# Nanobody design against a Weeksellaceae GRAM domain-containing protein

The target is a GRAM domain-containing protein from Weeksellaceae, possibly represented here by a single domain. The site is a largely hydrophobic strand bordered by helices and loops.

Target sequence: MENFHTQSGGLILGAIRMTSPLAQIVIREDSLIINHSLFFKLVFTSEDIIDIIPNYDFFEKGVVIKHNKSKYNSKIIFRTFKPDKLIEEIKKTGFF

Starting nanobody (VHH) sequence: QVQLVESGGGLVQAGGSLRLSCAASGSISGILSSGWYRQAPGKQRELVATIYSNGYAVYADSVKGRFTISRDNAKNTVYLQMNSLKPEDTAVYYCKHQAFRSGKRLSYWGQGTQVTVSS

Backbone model:
Amino acid sequence: MENFHTQSGGLILGAIRMTSPLAQIVIREDSLIINHSLFFKLVFTSEDIIDIIPNYDFFEKGVVIKHNKSKYNSKIIFRTFKPDKLIEEIKKTGFF
Amino acid sequence: QVQLVESGGGLVQAGGSLRLSCAASGSISGILSSGWYRQAPGKQRELVATIYSNGYAVYADSVKGRFTISRDNAKNTVYLQMNSLKPEDTAVYYCKHQAFRSGKRLSYWGQGTQVTVSS
Repeated sequence: MENFHTQSGGLILGAIRMTSPLAQIVIREDSLIINHSLFFKLVFTSEDIIDIIPNYDFFEKGVVIKHNKSKYNSKIIFRTFKPDKLIEEIKKTGFF
Repeated sequence: QVQLVESGGGLVQAGGSLRLSCAASGSISGILSSGWYRQAPGKQRELVATIYSNGYAVYADSVKGRFTISRDNAKNTVYLQMNSLKPEDTAVYYCKHQAFRSGKRLSYWGQGTQVTVSS
């Protein structure tokens, strides 16, 4: 059966910065979704993703979503104190 | 077809060191991340270390502080420096390059090199 993972955190979306825990990431085998309090939803399929990279820079710590979905801002960082653990969980779902 | 070839494996006493190298038999464009995996007899293949395009590296807990991954981007060669080796590190070690080309993620794997750590 499909593994999935979800956690709350913060979000950097272009110039917009959202504090933890206002953003939620939900990862399933066939999708990665970042949403915020019903105001917006970012939806990715596996083919939208170029790479998923840890970032440990103090003010932007989190997981960088490198994507080629032109309707979304190119700068997307899901903020978490443990980027490496989130990447491990993403890989366990089979998404990436 | 491009093949990755690991080298530097072998037999070493516990506490010793080995340095693994992974070279490509041809040209690979668009490499983003590279990594080392290992598989002991009767066990599933496990991630040992990954180095990302931004230079950050991530390690399995069992090897943190003992192993160091590095990459020479000009040669598309990834290395694993293994220090303070333990018998538990005995496994076949595989390198991987992950690339993005023509709208697709592609994975290239090596054939493996044996590392045996005697007590």

Numbering is sequential along each chain, without an antibody scheme. The target strand runs from Ile50 to Pro54 and includes the acidic Asp51, with Ser46, Ile49, Tyr56, Asp84 and Phe96 nearby. All three binder CDRs initially reach this surface. Every structure is a model, and every effect on binding is predicted from those models rather than measured.

## Round 1: arginine 105 to tryptophan

Tryptophan replaces the binder's Arg105 in CDR3, which hydrogen-bonds to the backbone of target Ser46 and Ile49 and to the Ser46 side chain, and lies against Phe96. The substitution is computed to be highly unfavorable, so the starting design stays. The variant has no reliable placement on the target. An indole probably cannot reproduce the hydrogen bonding of arginine's guanidinium group.

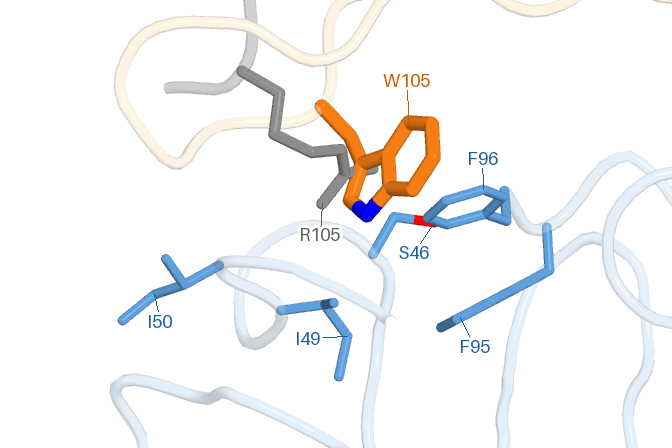
Arginine 105 to tryptophan near target Ser46, Ile49 and Phe96, with the old side chain gray, the new one orange and target residues blue. The close-ups each come from a single predicted structure, whose polar contacts are dashed; only those that persist from model to model count as bonds in the text.

## Round 2: tyrosine 52 to valine, arginine 105 to lysine

In CDR2, valine replaces Tyr52, which rests on target Ile53 and Pro54, while lysine takes over from Arg105 beside target Ser46 and Ile49. This variant is expected to be a much weaker binder and is dropped. Its binding mode is uncertain. Losing the ring, the guanidinium or both could be responsible.

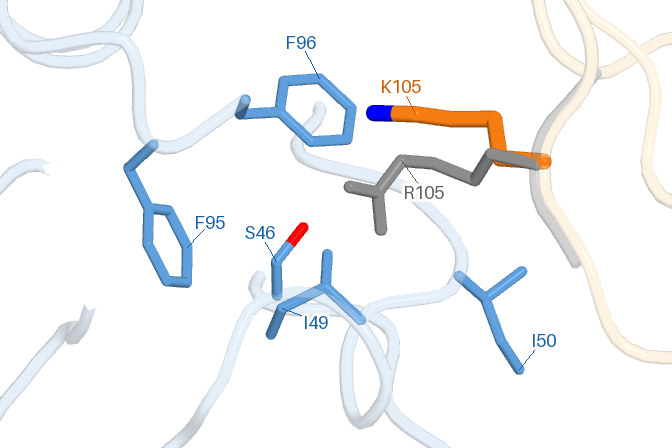
Arginine 105 to lysine, overlaid on the earlier pose beside target Ser46, Ile49 and Phe96.

## Round 3: leucine 32 to asparagine, tyrosine 56 to alanine, phenylalanine 100 to asparagine

Three bulky binder residues become smaller or more polar. Leu32 in CDR1 contacts target Ile50 and Asp51, and Phe100 in CDR3 contacts target Ile50. Tyr56 in CDR2 lies along target Pro54, Asn55 and Tyr56 and hydrogen-bonds to Asp57.

Together the substitutions are computed to be favorable, giving the best design so far. Binder Asn100 still meets target Ile50, while the binder's Asn32 and Ala56 only graze the surface. The nanobody shifts: its Ser33 gains a hydrogen bond to target Asp51, its Tyr37 bonds to target Lys91, and its Leu47 settles against that lysine. Binder Asn54 loses its bond to the target Pro54 backbone. Reduced bulk may permit this new seating, though no single substitution can be credited.

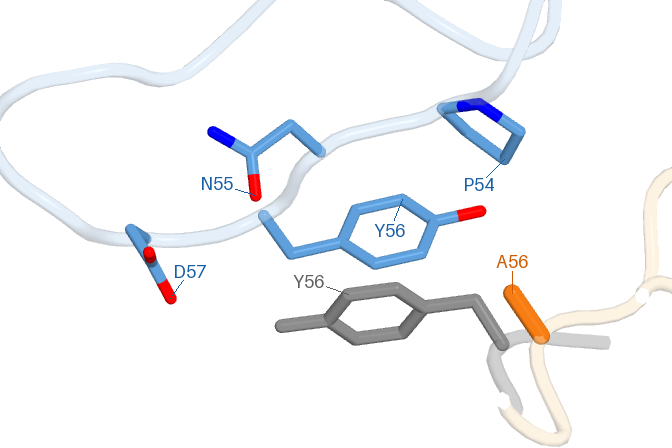
Binder tyrosine 56 to alanine beside target Pro54, Asn55, Tyr56 and Asp57.

## Round 4: serine 33 to glutamine

Glutamine replaces CDR1's Ser33, which hydrogen-bonds to target Asp51. The result is expected to be a stronger binder and is carried forward. Gln33 keeps that bond, adds one to target Lys91 and touches Phe96, probably because its longer side chain reaches further. Elsewhere, binder Gln44 bonds to target Asn3 and binder Tyr52 gains contact with target Ile52, while binder Arg105 loses contact with target Ile50.

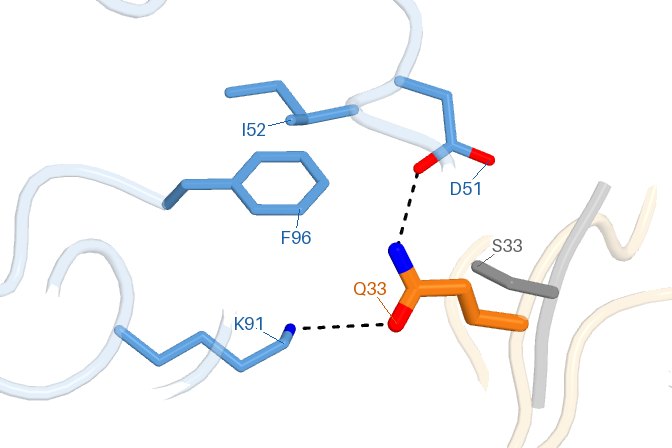
Serine 33 to glutamine among target Asp51, Ile52, Lys91 and Phe96.

## Round 5: glutamine 33 to serine, asparagine 100 to tryptophan, glycine 103 to leucine

Binder Gln33, bonded to target Asp51 and Lys91, reverts to serine. In CDR3, larger residues replace Asn100, which contacts target Ile50, and Gly103, whose backbone bonds to target Asn68. The combination is computed to be very unfavorable and is discarded. No dependable complex emerges. The reversion presumably gives up glutamine's reach, and the added bulk may crowd CDR3.

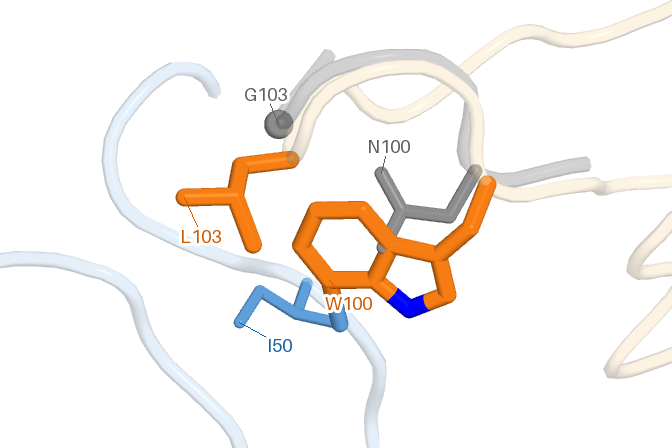
Asparagine 100 to tryptophan and glycine 103 to leucine near target Ile50.

## Round 6: tyrosine 52 to lysine, alanine 57 to valine

Binder Tyr52 now covers target Ile52, Ile53 and Pro54 and hydrogen-bonds to the Ile52 backbone. Binder Ala57 only brushes target Tyr56 and Asp84. With lysine and valine in these places, a far weaker binder is expected, and neither is kept. The model cannot place it with confidence. Lysine is plausibly a poor substitute for a ring on this hydrophobic patch, although valine may contribute.

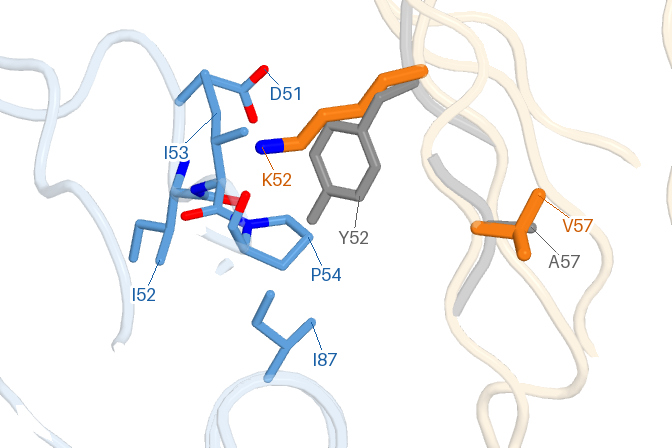
Tyrosine 52 to lysine and alanine 57 to valine, overlaid on the earlier pose near target Ile52, Ile53 and Pro54.

## Round 7: asparagine 32 to alanine, glutamine 98 to isoleucine

Nonpolar residues replace binder Asn32, which sits against target Asp51, and CDR3's Gln98, which hydrogen-bonds to that aspartate and contacts target Phe96. The pair is computed to be strongly unfavorable and is set aside. Binder Ala32 still touches the aspartate, but Ile98 loses the hydrogen bond and scarcely reaches target Phe96. Depriving the carboxylate of a polar partner is a likely cost, even though binder Lys96 no longer sits close to the like-charged target Lys91.

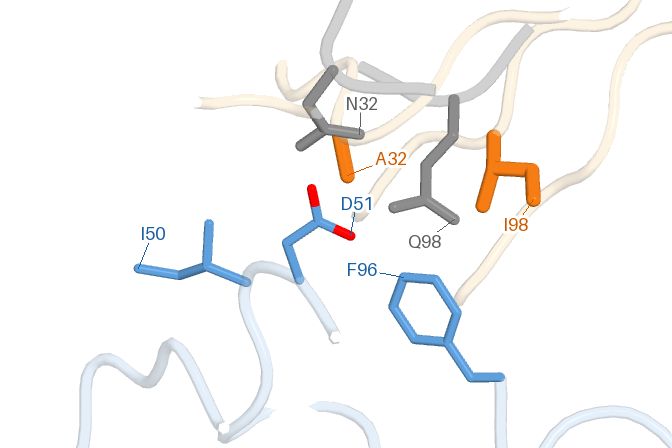
Glutamine 98 to isoleucine and asparagine 32 to alanine near target Ile50, Asp51 and Phe96.

## Round 8: tyrosine 52 to arginine

Only binder Tyr52 changes, exchanging its ring on target Ile52 through Pro54 for arginine. The nanobody is expected to be a much weaker binder, and tyrosine stays. No clear docking arrangement is found. Arginine can donate hydrogen bonds, which suggests that tyrosine's shape and uncharged aromatic surface matter here.

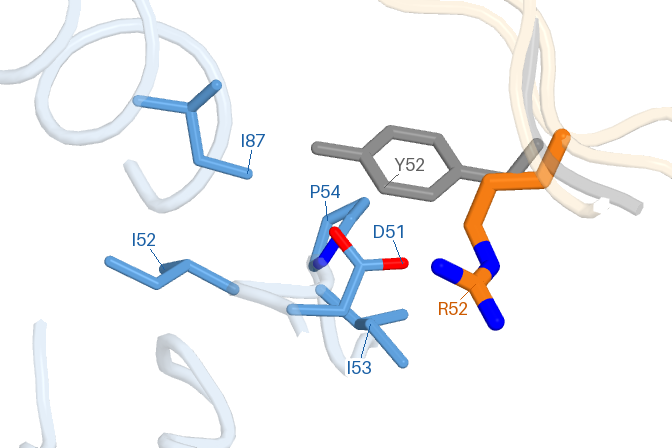
Tyrosine 52 to arginine, superimposed on the earlier pose along target Asp51 through Pro54.

## Round 9: alanine 56 to proline, valine 58 to methionine, glycine 103 to serine

In CDR2, Ala56 lightly touches target Pro54 and Tyr56, and Val58 rests against target Asp84 and Ile87. Binder Gly103 makes its backbone bond to target Asn68. Changing all three is computed to be highly unfavorable, leaving the best design so far unchanged. The interface is unresolved. Proline might distort CDR2, or methionine might overfill valine's space.

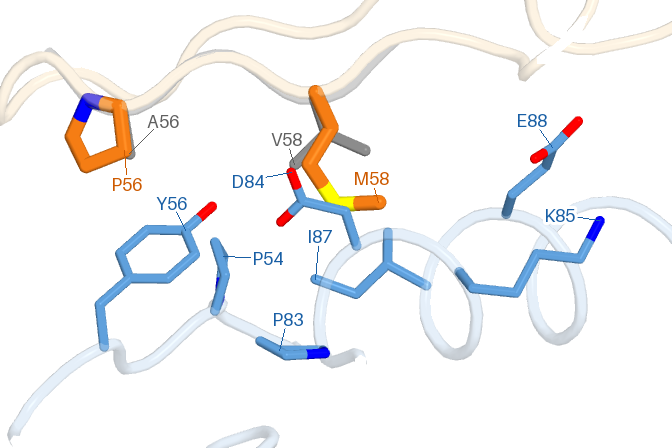
Valine 58 to methionine and alanine 56 to proline, overlaid on the earlier pose near target Pro54, Tyr56, Asp84 and Ile87.

## Round 10: tyrosine 52 to phenylalanine, glycine 103 to leucine, arginine 105 to tyrosine

Binder Tyr52 bonds to the backbone of target Ile52, binder Gly103 to target Asn68, and binder Arg105 to target Ser46 and Ile49. Their replacement yields what is expected to be a far weaker binder, which is not retained. Its orientation is uncertain. Removing both the hydroxyl and the guanidinium probably costs the bonds to the target backbone.

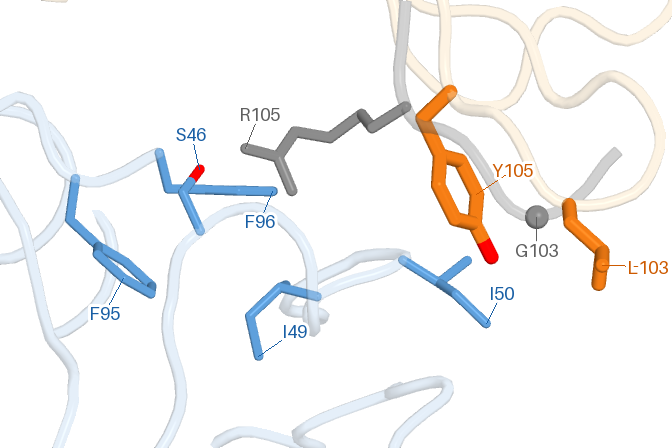
Arginine 105 to tyrosine and glycine 103 to leucine, overlaid on the earlier pose near target Ser46, Ile50 and Phe96.

## Round 11: asparagine 32 to valine

Valine replaces binder Asn32 against target Asp51. This is computed to be very unfavorable, so asparagine remains. Val32 keeps the contact, but binder Arg105 loses its bond to the target Ser46 backbone. A branched, nonpolar group may suit the carboxylate poorly, though the contacts do not fully explain so large an effect.

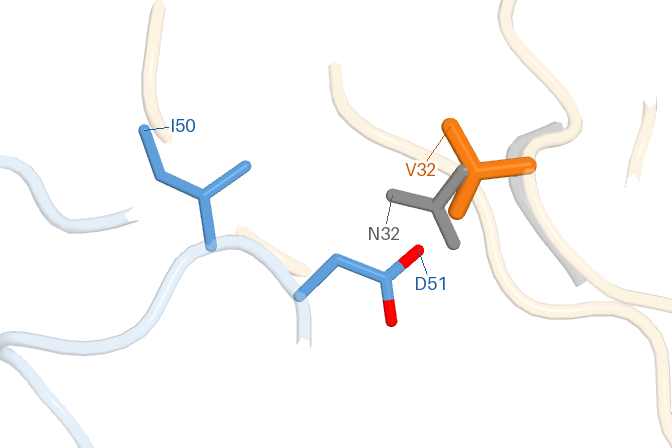
Asparagine 32 to valine beside target Ile50 and Asp51.

## Round 12: glutamine 33 to arginine, asparagine 100 to glycine, arginine 105 to glycine

Arginine replaces binder Gln33 between target Asp51 and Lys91. Glycines replace binder Asn100, on target Ile50, and binder Arg105, at target Ser46 and Ile49. A much weaker binder is expected, and the set is dropped. Modelling gives no trustworthy interface. The glycines remove contacting side chains and may loosen CDR3, while the new arginine could repel target Lys91.

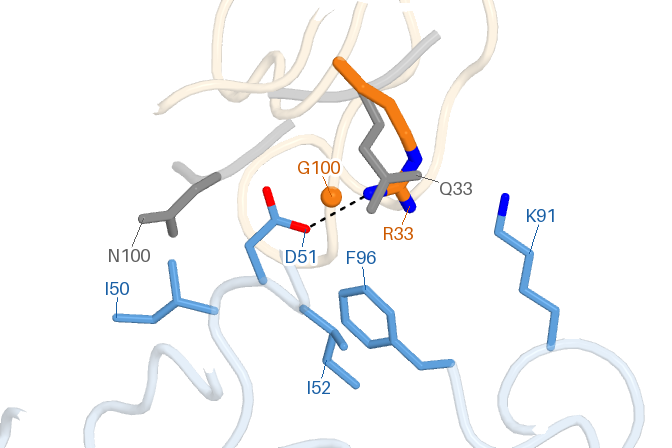
Glutamine 33 to arginine and asparagine 100 to glycine near target Ile50, Asp51 and Lys91.

## Round 13: tyrosine 52 to asparagine, alanine 57 to methionine, valine 58 to threonine

All three positions lie in CDR2: Tyr52 covers the target strand, Ala57 skims target Tyr56 and Asp84, and Val58 meets target Asp84 and Ile87. The substitutions are computed to be strongly unfavorable and go no further. Without a credible bound structure the cause is uncertain, but asparagine and threonine probably offer too little hydrophobic surface.

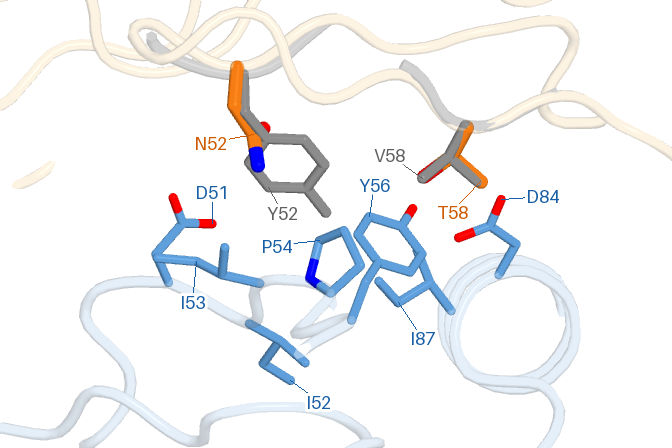
Tyrosine 52 to asparagine and valine 58 to threonine, superimposed on the earlier pose near target Ile52, Pro54, Asp84 and Ile87.

## Round 14: threonine 50 to histidine, tyrosine 59 to arginine, glycine 103 to phenylalanine

CDR2's Thr50 and Tyr59 make marginal contact with target Lys91 and Glu88, respectively, and binder Gly103 bonds to target Asn68. With all three substituted, the design is expected to be a far weaker binder and is discarded. It cannot be positioned reliably, and the sparse original contacts do not explain why.

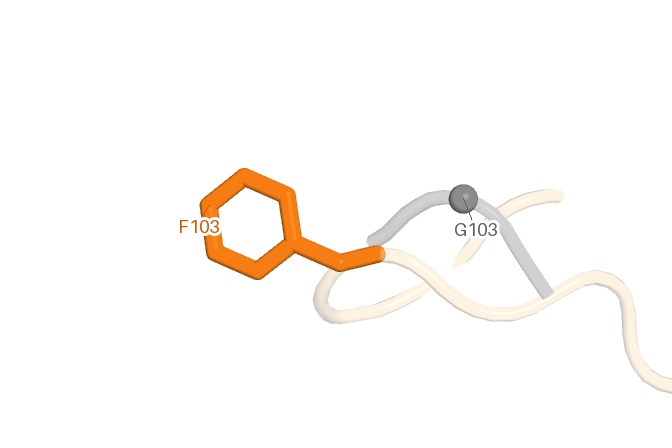
Glycine 103 to phenylalanine, overlaid on the earlier pose, with no target residue close enough to draw.

## Round 15: asparagine 32 to phenylalanine

An aromatic ring replaces the amide of binder Asn32 beside target Asp51. The change is computed to be highly unfavorable and is not adopted. No convincing binding mode remains. Taken with the valine result, this suggests a preference for a compact polar residue next to the aspartate.

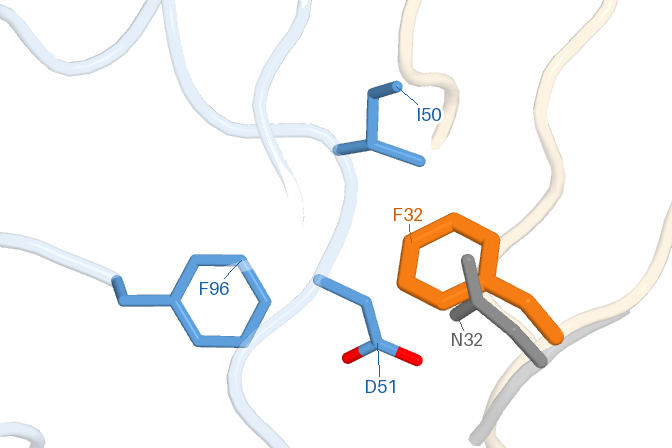
Asparagine 32 to phenylalanine near target Ile50, Asp51 and Phe96.

## Round 16: threonine 50 to isoleucine, glycine 103 to glutamine

Isoleucine replaces binder Thr50, which just reaches target Lys91, and glutamine replaces binder Gly103, whose backbone bonds to target Asn68. This variant is expected to be a stronger binder and becomes the best design so far.

Binder Gln103 preserves the backbone bond and adds contact with target Ile50, while the binder's own Ile50 only grazes target Ile87 and Lys91. Binder Gln98 gains a hydrogen bond to the target Ile50 backbone, and binder Gln33 loses its bond to target Lys91. A closer CDR3 fit around the strand may explain the gain, but neither substitution is tested alone.

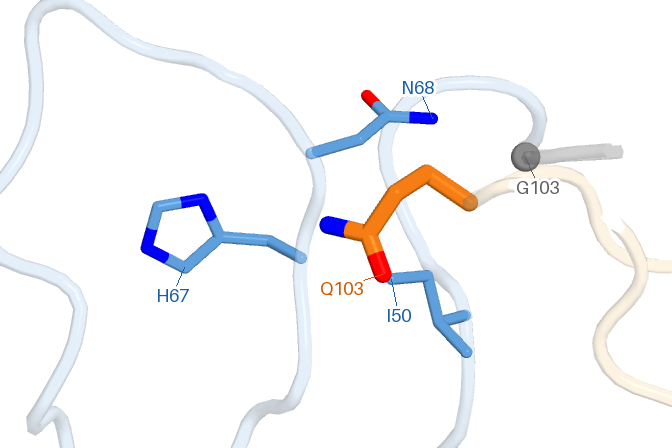
Glycine 103 to glutamine beside target Ile50, His67 and Asn68.

## Round 17: valine 58 to histidine, arginine 105 to histidine

Binder Val58 now contacts target Pro54, Asp84 and Ile87, while binder Arg105 bonds to target Ser46 and Ile49 and lies against Ile50 and Phe96. Histidine at both positions is computed to be very unfavorable, and the previous design stands. The bound arrangement is uncertain. Histidine is probably too short to replace arginine and may be too bulky or polar for valine's place.

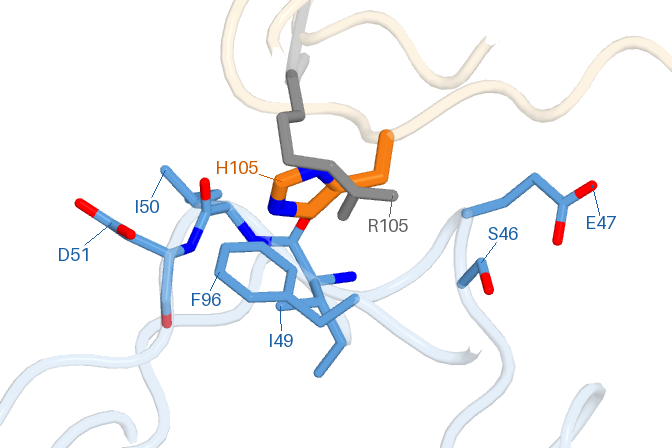
Arginine 105 to histidine near target Ser46, Ile49, Ile50 and Phe96.

## The final design and what the target favors

The best design overall comes from round 16 and is expected to be a much stronger binder than the start. It carries leucine 32 to asparagine, serine 33 to glutamine, threonine 50 to isoleucine, tyrosine 56 to alanine, phenylalanine 100 to asparagine and glycine 103 to glutamine.

Final sequence: QVQLVESGGGLVQAGGSLRLSCAASGSISGINQSGWYRQAPGKQRELVAIIYSNGAAVYADSVKGRFTISRDNAKNTVYLQMNSLKPEDTAVYYCKHQANRSQKRLSYWGQGTQVTVSS

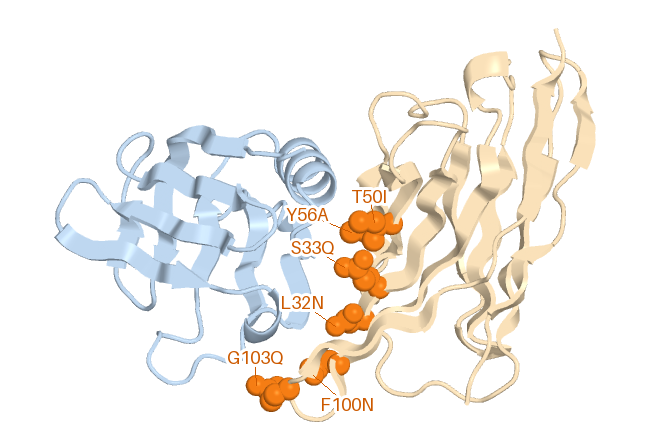
The final complex, with the target pale blue, the binder pale orange and side chains that differ from the start as orange spheres.

This interface is modelled with confidence and extends into the framework. Binder Tyr37 and Leu47 meet target Lys91, and binder Asp61 forms a salt bridge with target Lys85 and a backbone hydrogen bond to Glu88. Like charges remain close between binder Asp61 and target Glu88, and between binder Lys96 and target Lys91.

The predictions favor a binder that covers the target's hydrophobic strand while hydrogen-bonding to its backbone. Binder Tyr52 does both, and Arg105 plays a similar part around target Ser46, Ile49 and Phe96. Every variant that replaces either is computed to be far less favorable. Around target Asp51, the predictions favor neutral amides: a compact Asn32 and the longer Gln33 and Gln98. Binder Asn100 and Gln103 suit target Ile50, and a small hydrophobic Val58 suits the patch at target Pro54 and Ile87, although positions 58, 98, 100 and 103 are changed only in combinations. The predictions argue against positive charge at binder position 52, valine or phenylalanine in place of Asn32, and loss of the guanidinium at 105.